Editing a minibinder against PhoP

The target is the alkaline phosphatase synthesis transcriptional regulatory protein PhoP from Syntrophus.

Target sequence: MTQTGKLILVVDDDPNLRLLLAINLEKAGFKTLEASNGVKALQLLQDHKQDPVPDLIVTDAVMPLLDGYGLIREVRSEPAFSRIPLILLTGNDGGQPVENAIRPDSYQKKPFIFSDLLAKVENLLARV

Starting binder sequence: MRIIYIFNGREFETIKEAYDYIVSYYADYYKEFFGEDIEKLFESEEELINIFVRIGNLRIEVRQ

In silico complex, binder last:
Amino acid sequence: MTQTGKLILVVDDDPNLRLLLAINLEKAGFKTLEASNGVKALQLLQDHKQDPVPDLIVTDAVMPLLDGYGLIREVRSEPAFSRIPLILLTGNDGGQPVENAIRPDSYQKKPFIFSDLLAKVENLLARV
Amino acid sequence: MRIIYIFNGREFETIKEAYDYIVSYYADYYKEFFGEDIEKLFESEEELINIFVRIGNLRIEVRQ
């Protein structure tokens, strides 16, 4: 019920979408961190390893350097982050069969109505 | 003393001017990706400005 102040890491190489996602999430009561690719997302996670660690990650599937699936693999392999819920933003077929190491907790197909993404965020955060 | 709002290297002397430009800048993109008008996200022009300053996309300068 009290989801205000939860920290969400937004990972997307599109600076406009990344910014607008962050704005929408902050209007909904969350705090946000932003990263333009998976490598930078991992750097932010390491810098926040002890406190505050993001409560949820929203990542684009296709990004330069380290993509969303690669990011999921790295997050899952690190005990400090392995249980952080991840939502993967996809441009085409969300929900493709993938191995557990790179499977997000939820998929969100682009384009989307923000309330749909918000519902997924709130549902995943409510399971804590 | 006057307050200058700076977005994407463009300068504005009022909140309304900055707001109008920012909304116009994102309008089509926001509609395309979220299916809504960006104006409906904010309760006031000041709210938009405060959010954009907080997240680092808008600067405020005080000039003599």

Every structure and binding outcome here comes from computation, not from experiment.

The first mutant puts leucine in place of Tyr25, lysine in place of Tyr26, tyrosine in place of Phe34 and isoleucine in place of Leu41. Tyr25 grazes the target's Asn16, Tyr26 covers its Leu19 and Leu20, Phe34 sits among its Leu17, Leu20, Leu21, Phe112 and Phe114, and Leu41 meets its Asn24 and Lys27. The set is predicted to destabilize the complex greatly, so the starting design remains the running best. No reliable binding arrangement emerges. Bringing a charge and a hydroxyl against nonpolar surface may be costly, but the edits cannot be judged separately.

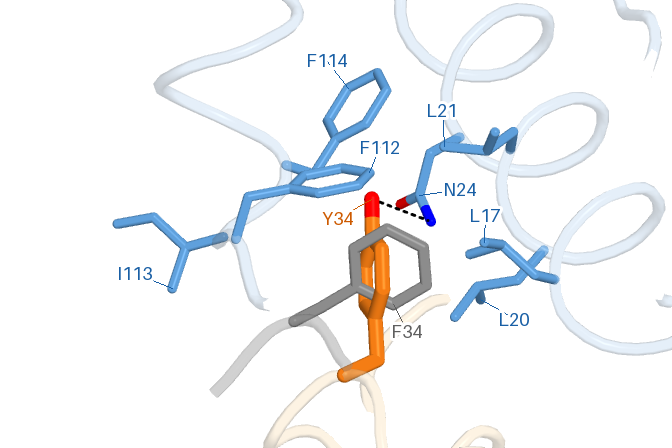
Tyrosine in place of Phe34 near the target's Leu17, Leu20, Leu21, Phe112 and Phe114, with the old side chain gray, the new one orange and target residues blue. Throughout, dashed lines are the polar contacts of just the one model drawn; the text goes by what most predictions agree on, which may be fewer bonds.

The next mutant has glycine in place of Lys40, a binder loop residue with no lasting hold on the target. This is predicted to stabilize the complex, and the mutant becomes the running best. Glycine stays clear of the target too, but the binder's Phe33 gains contact with the target's Asn16 and Leu20. Glycine allows backbone angles that other residues disfavor, so the loop may let the first helix settle differently.

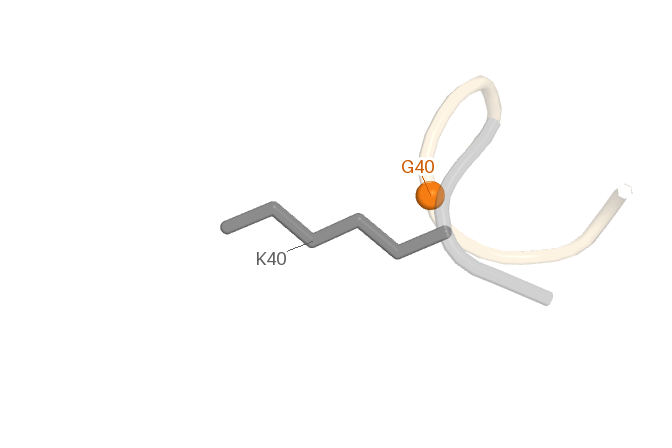
Glycine in place of Lys40, with no target residue near enough to draw.

Glutamine in place of Phe33 follows. This first-helix ring touches the target's Asn16, Leu17 and Leu20, and its backbone hydrogen-bonds to that of the target's Phe112. The prediction is that the edit destabilizes the complex, and it is dropped. Glutamine keeps Leu17 and the backbone bond, while the binder's Tyr29 trades its bond with the target's Asn16 for one with Asp14 and moves against Leu17 and Leu20. In this background, that shift apparently fails to make up for the missing ring.

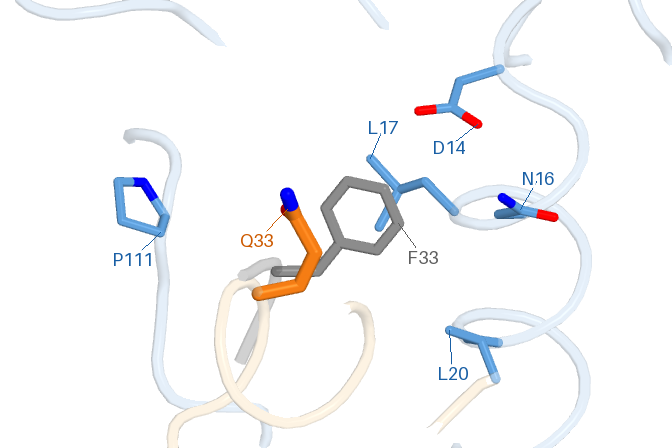
Glutamine in place of Phe33 beside the target's Asp14, Asn16, Leu17 and Leu20.

Another mutant combines tryptophan in place of Phe33, tyrosine in place of Phe34, methionine in place of Leu41 and leucine in place of Phe52. On the target, Phe33 lies along Asn16, Leu17 and Leu20, Phe34 meets Leu20, Leu21, Phe112 and Phe114, Leu41 touches Lys27, and Phe52 covers Leu19 and Ile23. Together the edits are predicted to destabilize the complex, and none is kept. Met41 and Leu52 preserve the old contacts, but Trp33 turns toward the target's Lys110 and Pro111 and loses the backbone bond, while Tyr34 leaves Leu20 and Leu21. The enlarged neighboring rings may fit poorly, though neither is isolated here.

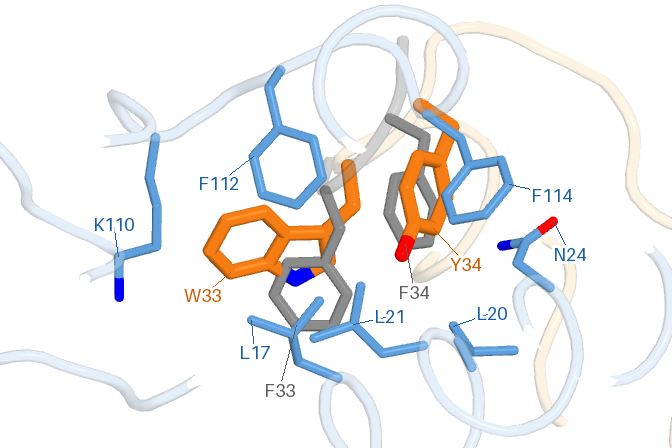
Tyrosine in place of Phe34 and tryptophan in place of Phe33 near the target's Leu17, Leu20, Leu21, Lys110 and Phe112.

Phenylalanine in place of Tyr29 removes the hydroxyl from a first-helix residue that touches and hydrogen-bonds to the target's Asn16. Predicted stability is about unchanged, and the running best stands. The ring still rests against Asn16, which suggests that the hydrogen bond adds little.

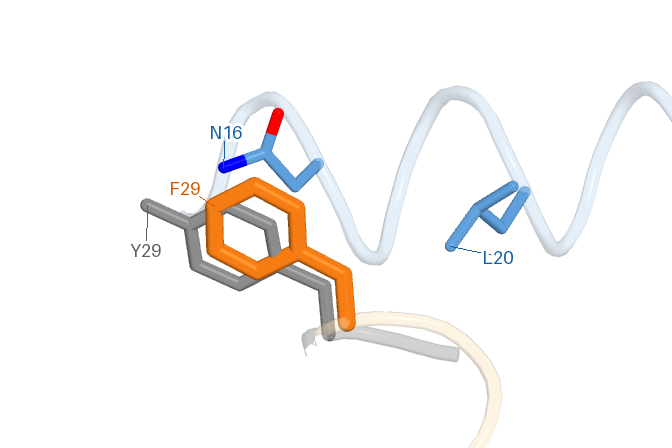
Phenylalanine in place of Tyr29 beside the target's Asn16 and Leu20.

Lysine in place of Glu43 reverses a charge at a loop position that makes no persistent contact with the target. The edit is predicted to leave the complex about as stable as before and is not adopted. Lysine finds no partner either, so the charge probably faces solvent.

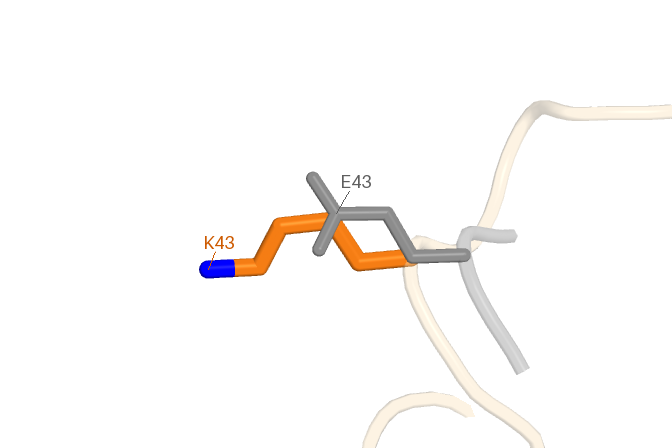
Lysine in place of Glu43, with no target residue within drawing range.

The next mutant has aspartate in place of Phe33, the ring lying against the target's Asn16, Leu17 and Leu20. It is predicted to destabilize the complex severely and is discarded. Aspartate keeps only Leu17, loses the backbone bond to Phe112 and sits near the target's Asp14. Repulsion between the acids probably adds to the cost of a short, charged side chain on nonpolar surface.

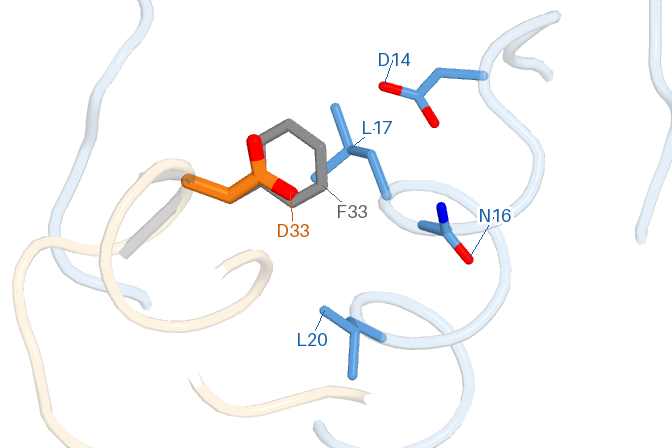
Aspartate in place of Phe33 near the target's Asp14, Asn16, Leu17 and Leu20.

Serine in place of Tyr26 shrinks a first-helix side chain that spans the target's Asn16, Leu19 and Leu20. By prediction this destabilizes the complex, so tyrosine stays. Serine only brushes Leu20. The binder's Phe7 picks up Leu19 and its Tyr25 picks up Asn16, but they seem unable to replace the broad cover of the original ring.

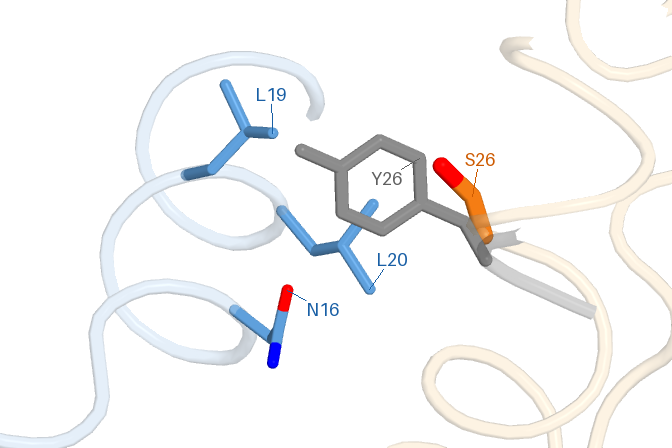
Serine in place of Tyr26 facing the target's Asn16, Leu19 and Leu20.

Next come histidine in place of Tyr26, methionine in place of Glu36, glutamine in place of Glu47 and methionine in place of Arg54. Tyr26 covers the target's Asn16, Leu19 and Leu20, and Glu36 skims its Ile113. On the second helix, Glu47 and Arg54 form salt bridges with the target's Lys27 and Glu26, respectively. The combination is predicted to destabilize the complex heavily and is set aside. Its placement on the target is too uncertain to read. Neutral side chains cannot form those salt bridges, and histidine is smaller and more polar than tyrosine, so several losses may add up.

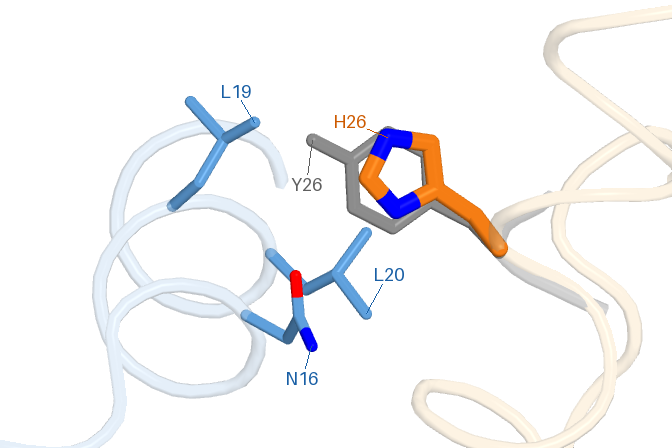
Histidine in place of Tyr26, overlaid on the earlier design's pose, with the target's Asn16, Leu19 and Leu20.

Another mutant carries arginine in place of Tyr30, methionine in place of Leu41, glutamine in place of Glu47 and valine in place of Ile51. Tyr30 lies against the target's Leu20 and hydrogen-bonds to its Asn24. The other three meet the target's Lys27, with Ile51 also touching its Ile23. These edits, too, are predicted to destabilize the complex greatly, and the running best holds. No dependable docking is found. A charge beside Leu20, a lost salt bridge and less bulk at Ile23 are all plausible causes.

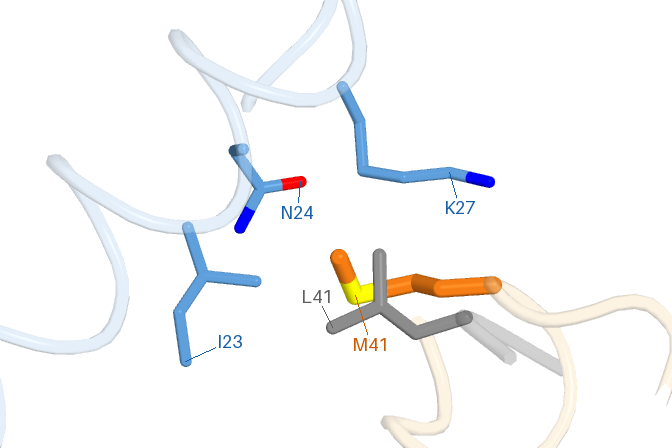
Methionine in place of Leu41 near the target's Ile23, Asn24 and Lys27.

The following mutant joins phenylalanine in place of Tyr29, lysine in place of Glu43, histidine in place of Ile55 and isoleucine in place of Asn57. Tyr29 bonds to the target's Asn16, and Ile55, on the second helix, touches its Leu19, Ala22, Ile23 and Glu26. The loop residues Glu43 and Asn57 have no regular partners. This set is predicted to stabilize the complex, and all four edits enter the running best.

His55 keeps Leu19 and Ile23 and hydrogen-bonds to the target's Glu26 and Glu34, while Ile57 reaches Leu19. Phe29 spreads over the target's Asp14, Asn16, Leu17 and Leu20, and the binder's Phe33 withdraws from Asn16 and Leu20. Lys43 just skims the target's Lys27. Histidine seems suited to a spot where nonpolar surface meets acids. Since the edits at 29 and 43 made little difference alone, the gain probably involves 55, 57 or the combination.

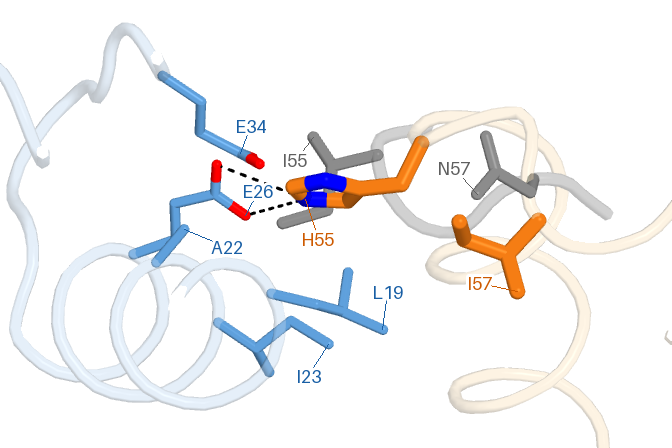
Histidine in place of Ile55 and isoleucine in place of Asn57 with the target's Leu19, Ile23, Glu26 and Glu34.

Tryptophan in place of Phe34 enlarges the first-helix ring nestled among the target's Leu17, Leu20, Leu21, Phe112 and Phe114. The edit is predicted to destabilize the complex sharply and is rejected. Tryptophan keeps those neighbors and adds the target's Ile113, yet the backbone bond between the binder's Phe33 and the target's Phe112 disappears. The extra bulk likely pries the backbones apart, a reminder that more contact need not mean a better fit.

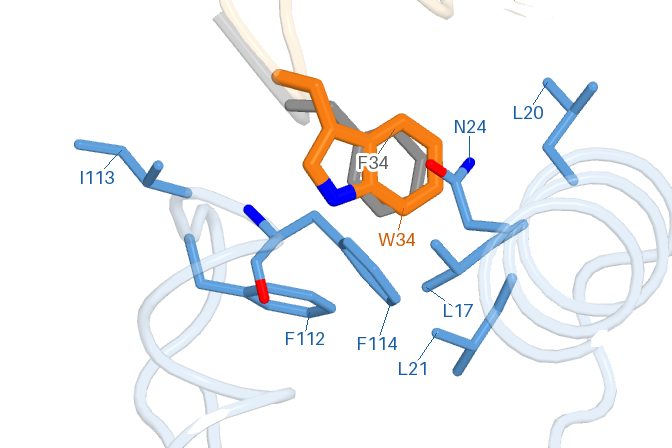
Tryptophan in place of Phe34 among the target's Leu17, Leu20, Leu21, Phe112, Ile113 and Phe114.

The next mutant has tryptophan in place of Phe42, a loop residue resting on the target's Ile23. Here the edit is predicted to destabilize the complex, so phenylalanine remains. Tryptophan leaves Ile23 and only grazes the target's Lys27, perhaps because the larger ring cannot occupy the same space.

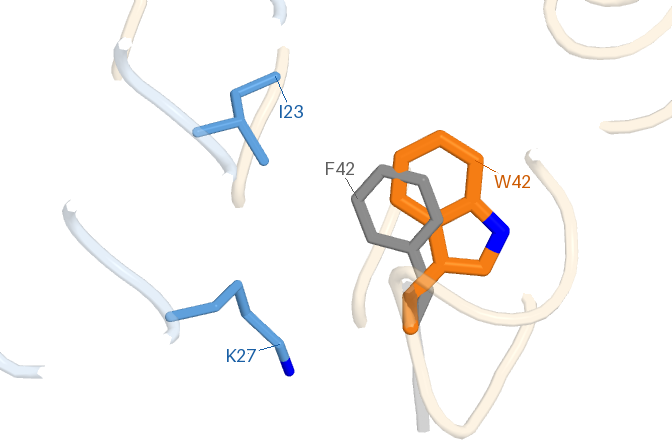
Tryptophan in place of Phe42 near the target's Ile23 and Lys27.

Aspartate in place of Tyr26 puts an acid where the ring covers the target's Asn16, Leu19 and Leu20. The mutant is predicted to destabilize the complex greatly and goes no further. It yields no trustworthy bound structure. Like serine, aspartate is probably too short to cover the leucines, and its charge would be costly to bury.

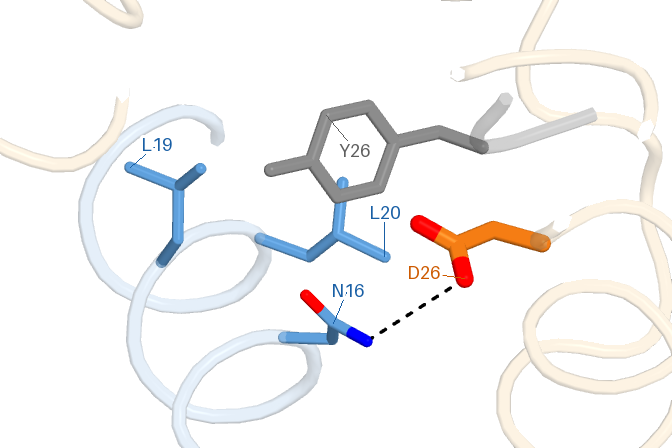
Aspartate in place of Tyr26 beside the target's Asn16, Leu19 and Leu20.

Another mutant brings isoleucine in place of Tyr25, asparagine in place of Phe33, glutamine in place of Ile38 and glutamine in place of Leu41. Tyr25 makes no sustained contact, and Ile38 brushes the target's Leu20. Phe33 now touches the target's Pro111 and bonds to its Phe112 backbone, while Leu41 lies along its Ile23, Asn24 and Lys27. The group is predicted to destabilize the complex severely and is left behind. With no credible docking to inspect, the cause is unclear, though so many polar replacements may erode the nonpolar face.

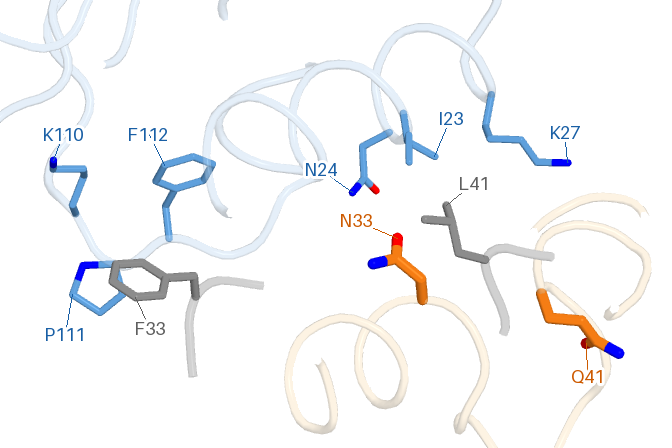
Asparagine in place of Phe33 and glutamine in place of Leu41, overlaid on the earlier design's pose, with the target's Ile23, Asn24, Lys27, Pro111 and Phe112.

Aspartate in place of Phe33 returns in this newer background, where the ring meets the target's Pro111 and the backbone bonds to its Phe112. Again it is predicted to destabilize the complex greatly, and the running best stands. Aspartate scarcely reaches either residue, and the backbone bond is gone. That bond vanishes in both aspartate mutants, suggesting a problem beyond repulsion from Asp14.

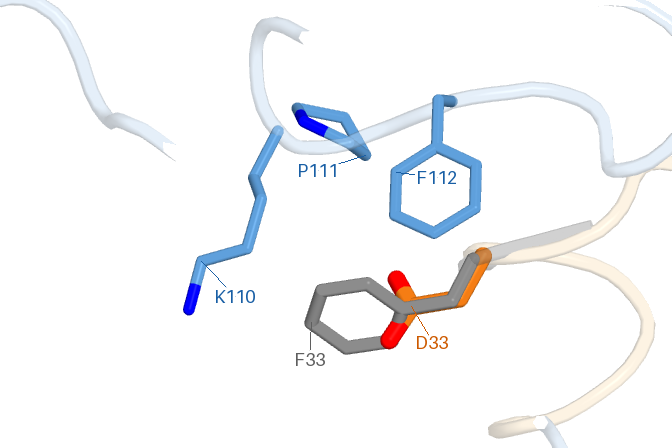
Aspartate in place of Phe33 near the target's Lys110, Pro111 and Phe112.

The next mutant has leucine in place of Tyr30, tyrosine in place of Phe34, isoleucine in place of Leu41 and valine in place of Phe52. On the target, Tyr30 engages Leu20 and Asn24, Phe34 fills the hollow between the leucines and Phe112 and Phe114, Leu41 meets Ile23, Asn24 and Lys27, and Phe52 covers Leu19 and Ile23. These edits are predicted to destabilize the complex heavily, and none is retained. The binder's position cannot be assigned reliably. Smaller side chains at 30 and 52 may leave gaps, and the hydroxyl at 34 may not fit, but no edit can be singled out.

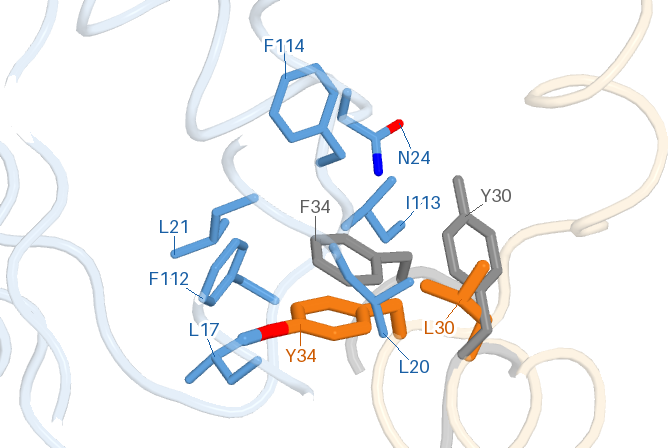
Tyrosine in place of Phe34 and leucine in place of Tyr30 near the target's Leu17, Leu20, Asn24, Phe112 and Phe114.

Glutamine in place of Phe33 also returns, now replacing a ring that touches the target's Pro111 beside the backbone bond to its Phe112. This time the edit is predicted to stabilize the complex, and the mutant becomes the running best. Glutamine keeps the bond and lies against the target's Leu17. The binder's Phe29 already covers Asn16 and Leu20, so removing the ring at 33 probably costs less than before, although the contacts do not fully explain the gain. An edit's effect can depend on its neighbors.

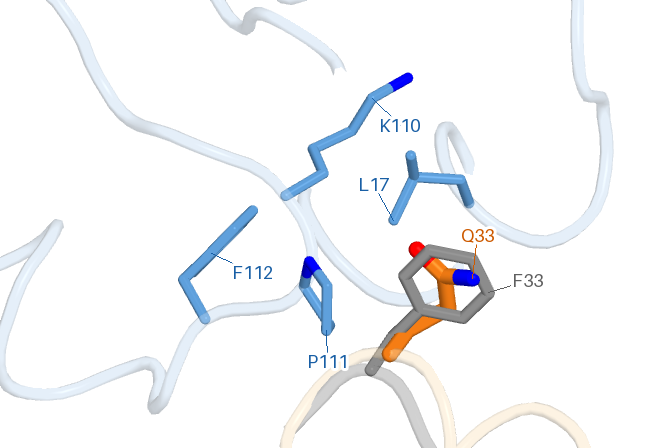
Glutamine in place of Phe33 with the target's Leu17, Lys110, Pro111 and Phe112.

This mutant is the best overall, carrying Phe29, Gln33, Gly40, Lys43, His55 and Ile57. Its interface is modelled with confidence, and it is predicted to form a far more stable complex than the starting design.

Final binder sequence: MRIIYIFNGREFETIKEAYDYIVSYYADFYKEQFGEDIEGLFKSEEELINIFVRHGILRIEVRQ

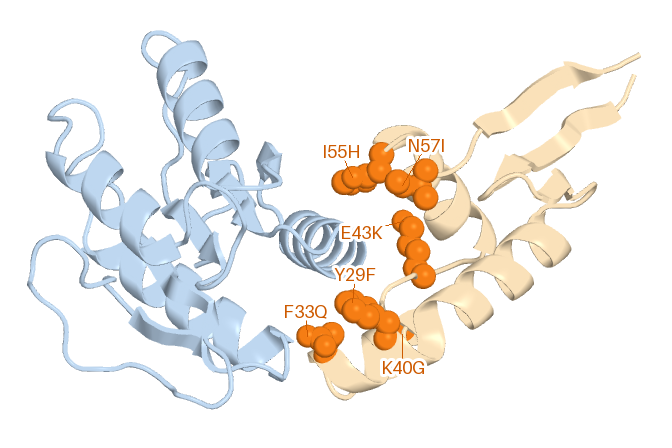
The final complex, with the target pale blue, the binder pale orange and side chains that differ from the start as orange spheres.

The predictions favor a binder that covers the target's nonpolar helix face with well-fitted side chains. On the binder's first helix, that means aromatic rings at 26, 29 and 30 over the target's Leu20, with Tyr30 bonding to its Asn24, and phenylalanine at 34 against its Leu17, Phe112 and Phe114. The binder's Leu41, Phe42, Ile51, Phe52 and Ile57 extend the cover across the target's Leu19 and Ile23, though of these only Phe42 is edited alone.

Around the rim, the favored design pairs its Glu47 with the target's Lys27, its Arg54 with Glu26, and its His55 with Glu26 and Glu34. Glycine is favored at binder position 40. Position 33 does best when its backbone bonds to the target's Phe112, with glutamine preferred only in the later background that includes Phe29. The predictions argue against aspartate at 26 or 33, a small polar residue at 26, and tryptophan at 34 or 42.